The target was the quinol monooxygenase YgiN from Flavobacteriaceae, or possibly one domain of it, and the binder was a nanobody (VHH).

Target sequence: MALVEVRSNKRSEFLNIMQEVALKTKEDHYCEKFEIYQDVENENIFSFFGSWKNPNGFRMHLKSDQFTMVLIALKLLKKNPEIRYFKNQMTMGIHGLKELRNILQAH

Starting nanobody sequence: QVQLQESGGGLVQPGGSLRLSCAASGTTVLSRIMGWYRQAPGKERELVASIYLSGIAYYAESVEGRFTISRDNVKNTLYLQMNSLKPEDTAMYYCRDYSRGSWGQGTQVTVSS

A model of the two together, with the target as the first chain:
Amino acid sequence: MALVEVRSNKRSEFLNIMQEVALKTKEDHYCEKFEIYQDVENENIFSFFGSWKNPNGFRMHLKSDQFTMVLIALKLLKKNPEIRYFKNQMTMGIHGLKELRNILQAH
Amino acid sequence: QVQLQESGGGLVQPGGSLRLSCAASGTTVLSRIMGWYRQAPGKERELVASIYLSGIAYYAESVEGRFTISRDNVKNTLYLQMNSLKPEDTAMYYCRDYSRGSWGQGTQVTVSS
């Protein structure tokens, strides 16, 4: 996951590059998900969420053409991006959260 | 299939300069993102620089400040201006069209005294 703030006069250029990145990344057989979100309160703030089937798939992505396009897009940022890498992550729906809440409230 | 032709390589002394060119065959338009890579003997091909249609560019740390990537969108030609050349810059240089995944045949750059 990456969180970025784009310079205000570069937002359209950034989105153009990142849309092409998303299209090429979705062609990657190891890519399960690649999504771009915009902050509802600040139109220059974006987050990117990507998941790959395994660590080798992600390492191949880092060597890819689409990642080179990401490096170009990063030149349009106001400040250094916040980038987070997660491995072996748990997923739960609202049911899982309600069950955790019930467990916590019992004590 | 796009064919790319690199030119401008040669033998140069340390501290010298070269300008590489890359043209697509026929009337083919260069992709919105283009790049230069290099491969020294016994090494993997590595990114040197890449450029977006607008002129925004990325450079490898080893060449930043010495090399300049540029493109002429009317002529559909990609350039690499290489200044302050070092023996470590000796390699076969390739241009790449990122949307099509195409490579050129390469042009040799040799930096030696």

The site was a helical surface of the target, comprising Glu13, Asn16, Ile17, Glu20, Lys24, Asp65, Thr68, Met69, Leu71, Ile72, Lys75 and Leu76. Numbering runs sequentially along each chain and follows no antibody scheme. All structures and outcomes were computed, and none was tested experimentally. Every mutation was made in the nanobody, and each mutant was compared with the parent sequence, meaning the best design up to that point.

## Mutant 1: I33L+Y52W+I56H

I33L+Y52W+I56H was predicted to underperform the parent sequence by a wide margin. Originally, Ile33 in CDR1 packed on target Met69. In CDR2, Tyr52 lay against target Glu13 and Ile17, and Ile56 against target Ile72, Lys75 and Leu76. The mutant had no reliable binding pose, and the loss could not be assigned to any one mutation.

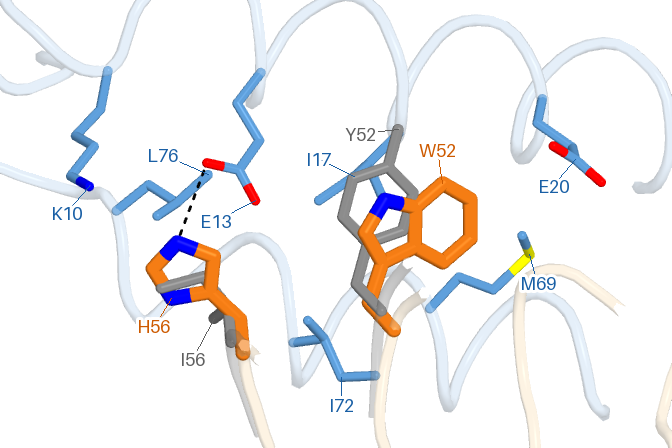
Y52W and I56H near target Glu13, Ile17, Ile72 and Leu76, with old side chains in gray, new ones in orange and target residues in blue. Throughout, dashed lines are the polar contacts of just the one model drawn; the description keeps to bonds found in a majority of the models.

## Mutant 2: A57L

In the modelled complex, A57L bound far less favorably than the parent sequence. Ala57 in CDR2 had only grazed target Lys75, and with leucine the nanobody could not be placed with confidence. So slight a contact did not explain the loss, although the extra bulk may have disturbed the loop.

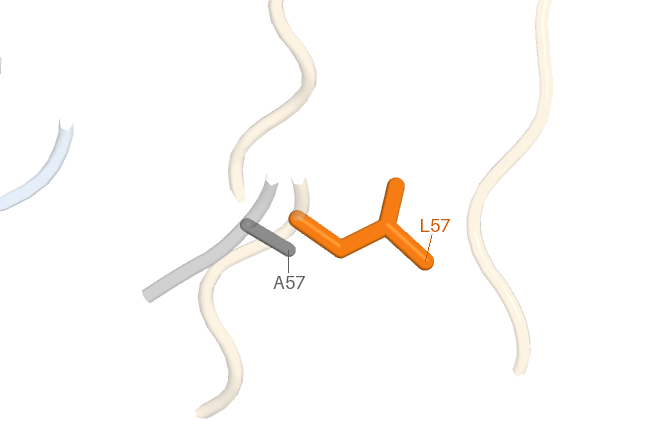
A57L, with no target residue close enough to be drawn.

## Mutant 3: Y52M+I56K+Y58M

Benchmarked against the parent sequence, Y52M+I56K+Y58M ranked far lower for predicted binding, and its pose was uncertain. It replaced three CDR2 contact residues, including Tyr58, which had packed on target Leu71. Exchanging two rings for flexible chains and putting a positive charge near target Lys75 could each have contributed.

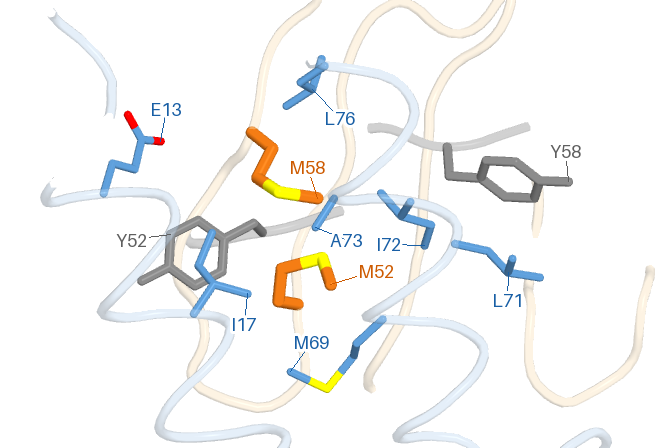
Y52M and Y58M near target Glu13, Ile17, Leu71 and Ile72.

## Mutant 4: I56Y

The nanobody bearing I56Y was expected to hold the target much more weakly than the parent sequence did. No dependable pose replaced the packing of Ile56 on target Ile72, Lys75 and Leu76. Together with the histidine and lysine mutants, this suggested limited room at position 56, though only tyrosine was tested alone.

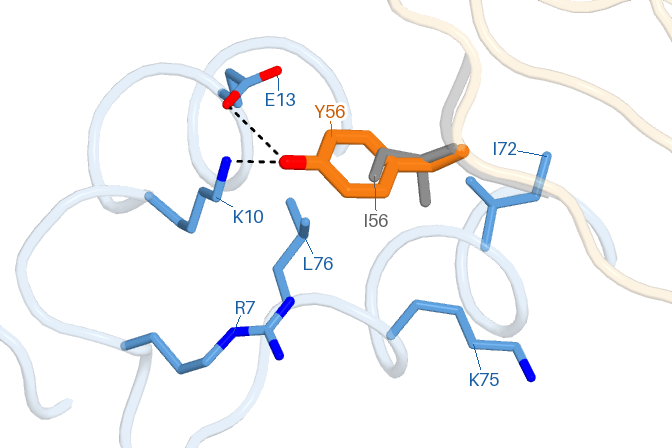
I56Y near target Glu13, Ile72, Lys75 and Leu76.

## Mutant 5: I33F

I33F outperformed the parent sequence in the predictions and was carried forward. Whereas Ile33 had reached only target Met69, Phe33 packed on Ile17, Glu20, Met69 and Ile72. The larger ring probably filled a mostly hydrophobic space between the two helical stretches of the site.

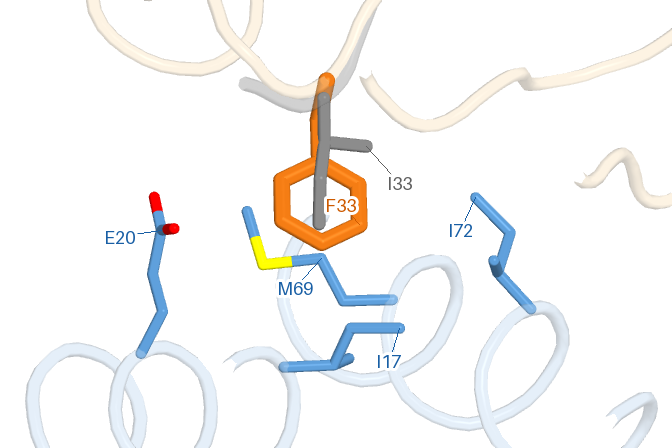
I33F with target Ile17, Glu20, Met69 and Ile72.

## Mutant 6: Y98R

Modelled with the target, Y98R bound far less favorably than the parent sequence. Tyr98 in CDR3 had packed on target Asp65, Thr68 and Met69. Arg98 lost Met69 but kept the other two, adding a salt bridge to Asp65 and hydrogen bonds to its backbone and to Thr68. These bonds apparently did not repay the cost of placing a charge where a largely nonpolar ring had been.

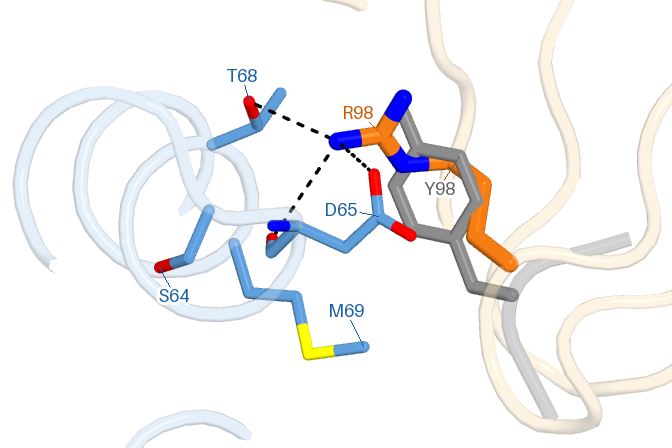
Y98R with target Ser64, Asp65, Thr68 and Met69.

## Mutant 7: I51W

I51W ranked below the parent sequence for predicted binding. Both isoleucine and tryptophan at this CDR2 position made only marginal contact with target Ile72, while neighboring Tyr52 gained packing on that residue. The contacts did not account for the decline.

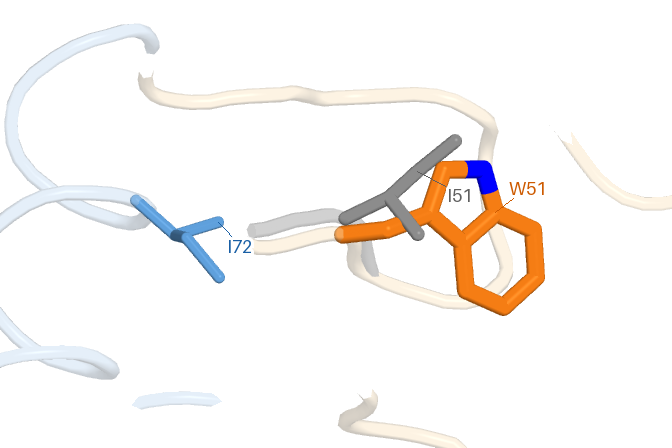
I51W beside target Ile72.

## Mutant 8: S50Y+R96K+S99G

The nanobody carrying S50Y+R96K+S99G was predicted to adhere less well than the parent sequence. In CDR2, Tyr50 packed on target Thr68 and Ile72, which serine had only brushed. In CDR3, Lys96 kept the salt bridge to target Asp65, and position 99 traded a faint contact with target Glu20 for one with Lys24. Nanobody Tyr98 lost its packing on Thr68, possibly crowded by the new ring, but no mutation was isolated.

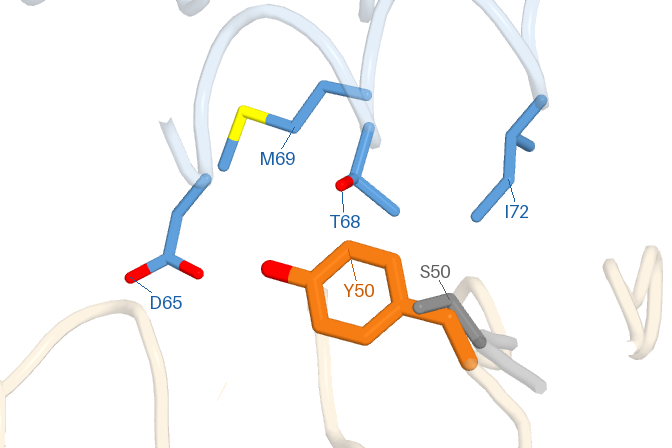
S50Y with target Asp65, Thr68, Met69 and Ile72.

## Mutant 9: Y52V

Y52V fell far short of the parent sequence in computed binding and gave no trustworthy pose. Valine was probably too short to cover target Glu13 and Ile17 as Tyr52 had. The earlier mutants containing tryptophan or methionine here had also fared poorly, so the requirement may have been for tyrosine's particular shape.

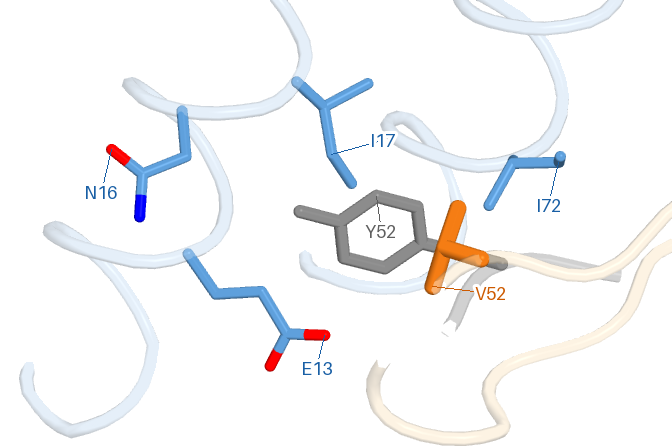
Y52V near target Glu13, Asn16, Ile17 and Ile72.

## Mutant 10: I56T

In the computed complex, I56T bound more favorably than the parent sequence, and it joined I33F in the design. Thr56 retained isoleucine's packing on target Ile72, Lys75 and Leu76 and added a hydrogen bond to target Glu13. A compact, branched side chain with a hydroxyl appeared to suit this border between nonpolar and acidic surface, where the larger replacements had not.

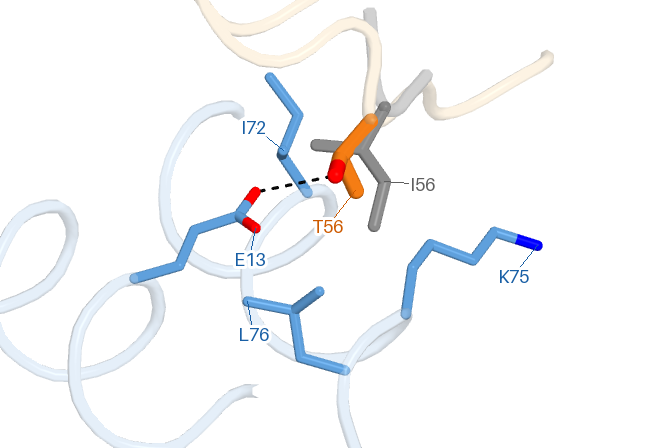
I56T with target Glu13, Ile72, Lys75 and Leu76.

## Mutant 11: S50P+Y98L+S99I

Compared with the parent sequence, S50P+Y98L+S99I ranked higher for predicted binding, and all three mutations were retained. Pro50 packed on target Thr68 as well as Ile72, which serine had contacted in this parent. Leu98 lay on target Asp65 and Thr68, whereas tyrosine had lain on Thr68 and Met69. Ile99 replaced a hydrogen bond to target Glu20 with packing.

Elsewhere, target Ile72 gained contact with nanobody Tyr52 and lost it with Tyr58, and a salt bridge between nanobody Glu64 and target Lys75 disappeared. Better nonpolar fit may have outweighed the lost polar bonds, but the credit belonged to the set as a whole.

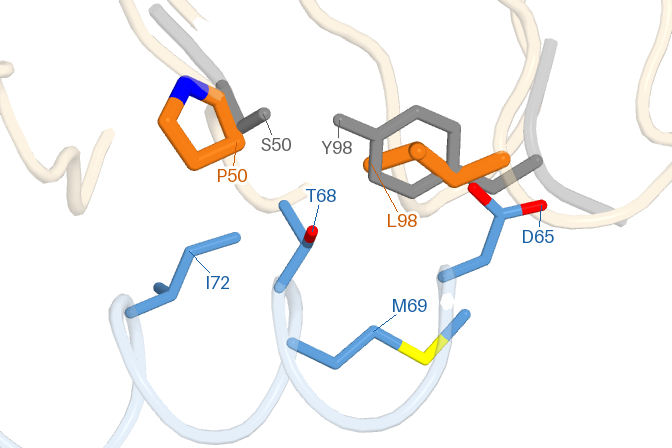
Y98L and S50P with target Asp65, Thr68, Met69 and Ile72.

## Mutant 12: F33I

The nanobody with the reversion F33I was expected to bind far more weakly than the parent sequence. Ile33 kept only target Met69, giving up Ile17, Glu20 and Ile72, and nanobody Leu98 lost its packing on target Asp65. The later mutations evidently did not make the ring dispensable.

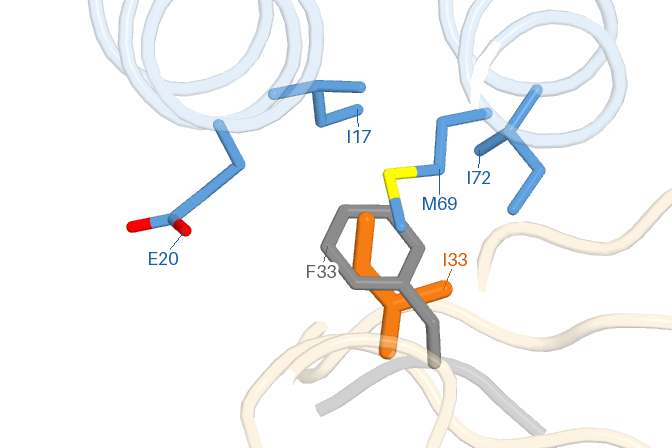
F33I with target Ile17, Glu20, Met69 and Ile72.

## Mutant 13: Y58R

Y58R was predicted to underperform the parent sequence. Arg58 packed on target Leu71 and Lys75, as tyrosine had, but nanobody Thr56 lost contact with target Leu76. A flexible, positive side chain was plausibly a poorer partner for a leucine and a lysine than the neutral ring was.

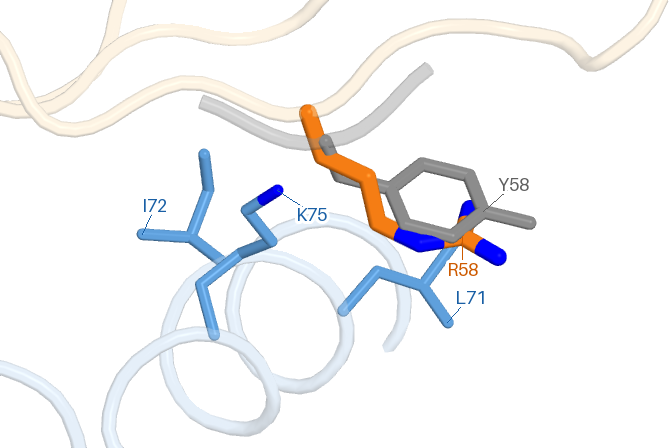
Y58R with target Leu71, Ile72 and Lys75.

## Mutant 14: R32E

When modelled on the target, R32E bound about as favorably as the parent sequence and was not adopted. Arg32 in CDR1 had formed a salt bridge with target Glu20, whereas Glu32 made no persistent target contact. The bridge therefore seemed to contribute little, as is common for ion pairs exposed to solvent.

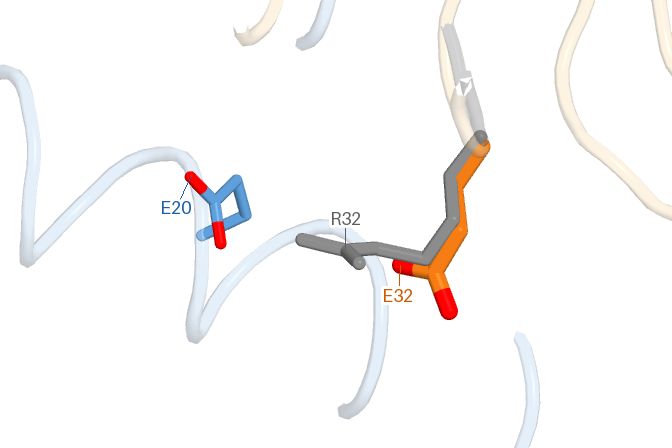
R32E beside target Glu20.

## Mutant 15: L98H

L98H ranked far below the parent sequence for predicted binding. Leu98 had packed on target Asp65 and Thr68, and histidine left the complex without a well-defined pose. Since tyrosine and leucine were accommodated while arginine and histidine were not, the position appeared to need a largely hydrophobic side chain, despite the nearby acid.

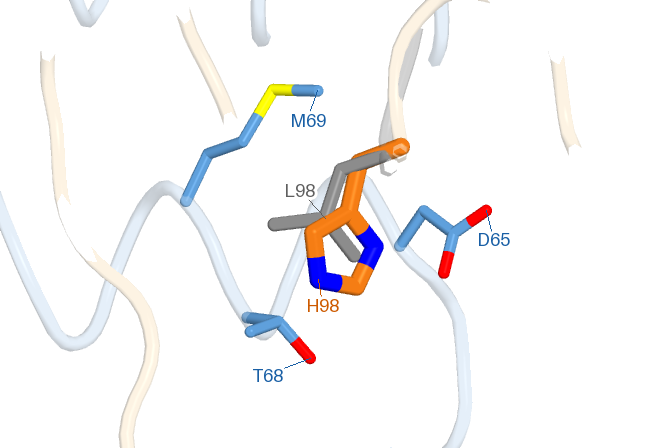
L98H laid onto the parent's pose, with target Asp65, Thr68 and Met69.

## Mutant 16: I99Y

The nanobody bearing I99Y was predicted to hold the target about as well as the parent sequence, which stayed unchanged. Ile99 had packed on target Glu20. Tyr99 instead packed on target Lys24 and Met69 and made a backbone hydrogen bond with Lys24, so one set of contacts seemed to substitute for the other.

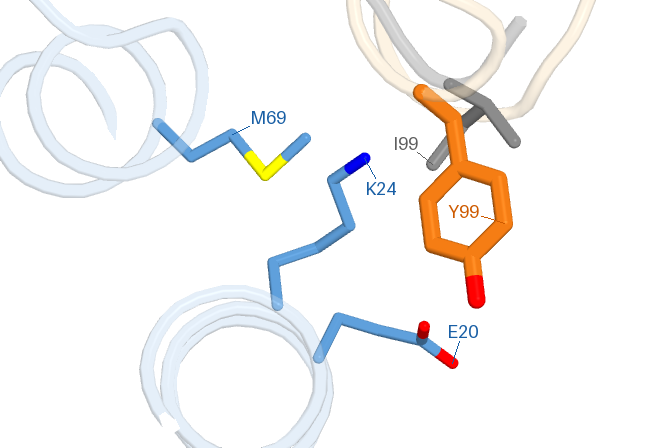
I99Y with target Glu20, Lys24 and Met69.

## Mutant 17: F33T

F33T performed far worse than the parent sequence in the predictions and could not be positioned reliably. Threonine, smaller and more polar than isoleucine, presumably could not span target Ile17, Glu20, Met69 and Ile72 as Phe33 did.

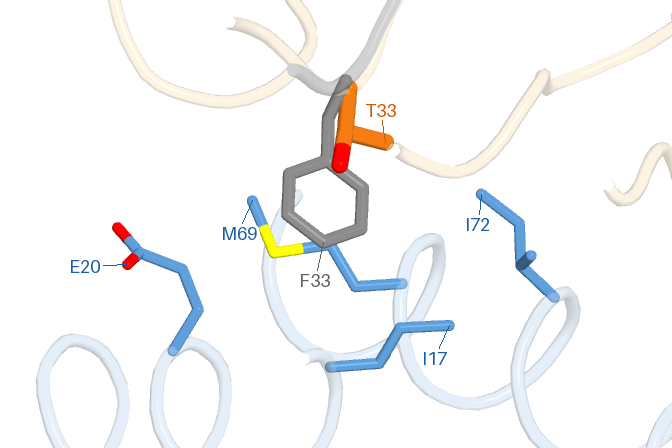
F33T laid onto the parent's pose, with target Ile17, Glu20, Met69 and Ile72.

## Mutant 18: P50F+A57Y+Y58R

In the modelled complex, P50F+A57Y+Y58R bound far less favorably than the parent sequence. Phe50 added target Leu71 to proline's contacts with Thr68 and Ile72, while Tyr57, like alanine, only skimmed target Lys75. Arg58 kept its packing on Leu71 and hydrogen-bonded to that residue's backbone, but lost Lys75.

Nanobody Ile99 gained target Met69, but framework Leu47 lost target Thr68 and Thr56 lost target Leu76. Y58R had been unfavorable alone, and bulk at positions 50 and 57 may have compounded the loss.

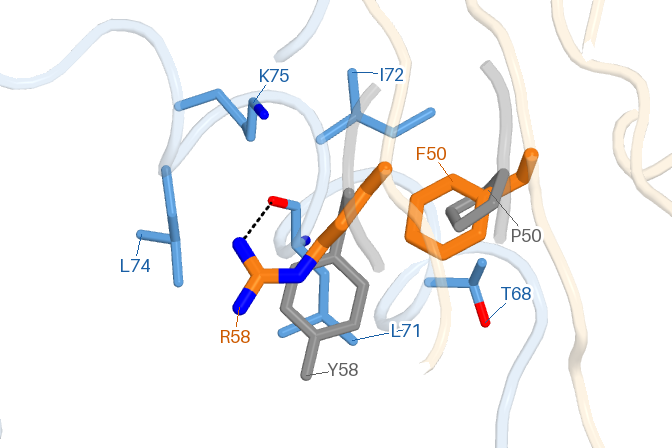
P50F and Y58R with target Thr68, Leu71, Ile72, Leu74 and Lys75.

## Final design and interface preferences

The best design was mutant 11, which carried I33F+S50P+I56T+Y98L+S99I relative to the start. It ranked far above the starting nanobody for predicted binding, and its interface was modelled with confidence.

Final nanobody sequence: QVQLQESGGGLVQPGGSLRLSCAASGTTVLSRFMGWYRQAPGKERELVAPIYLSGTAYYAESVEGRFTISRDNVKNTLYLQMNSLKPEDTAMYYCRDLIRGSWGQGTQVTVSS

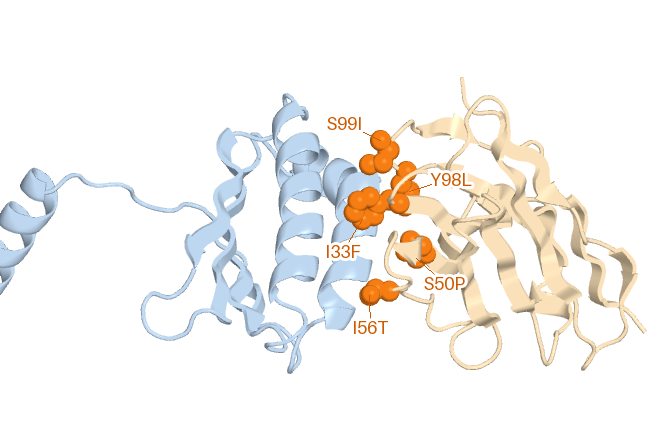
The final complex, with the target in pale blue, the nanobody in pale orange and the side chains that differ from the start as orange spheres.

The predictions favored close packing on the target's hydrophobic patch around Ile17, Met69 and Ile72. The best-supported nanobody choices were phenylalanine at 33 to span that patch, tyrosine at 52 over target Glu13 and Ile17, and compact threonine at 56, which packed on target Ile72 and Leu76 while hydrogen-bonding to Glu13. Position 58 favored a neutral ring against target Leu71 and Lys75, and position 98 a largely hydrophobic side chain against target Asp65 and Thr68. Pro50, Leu98 and Ile99 were beneficial as a group, while positions 32 and 99 each tolerated a very different residue. The final interface also retained nanobody Leu47 on target Thr68, Ser54 hydrogen-bonded to target Glu13, and Arg96 paired with target Asp65, though none was tested alone.

The predictions disfavored smaller side chains at nanobody positions 33 and 52, added bulk at 51, 56 and 57, arginine at 58, and arginine or histidine at 98. Aromatic residues at 50 were also suspect, although they were tried only in combination. On this target, an added salt bridge or hydrogen bond was favored only when the surrounding packing was preserved.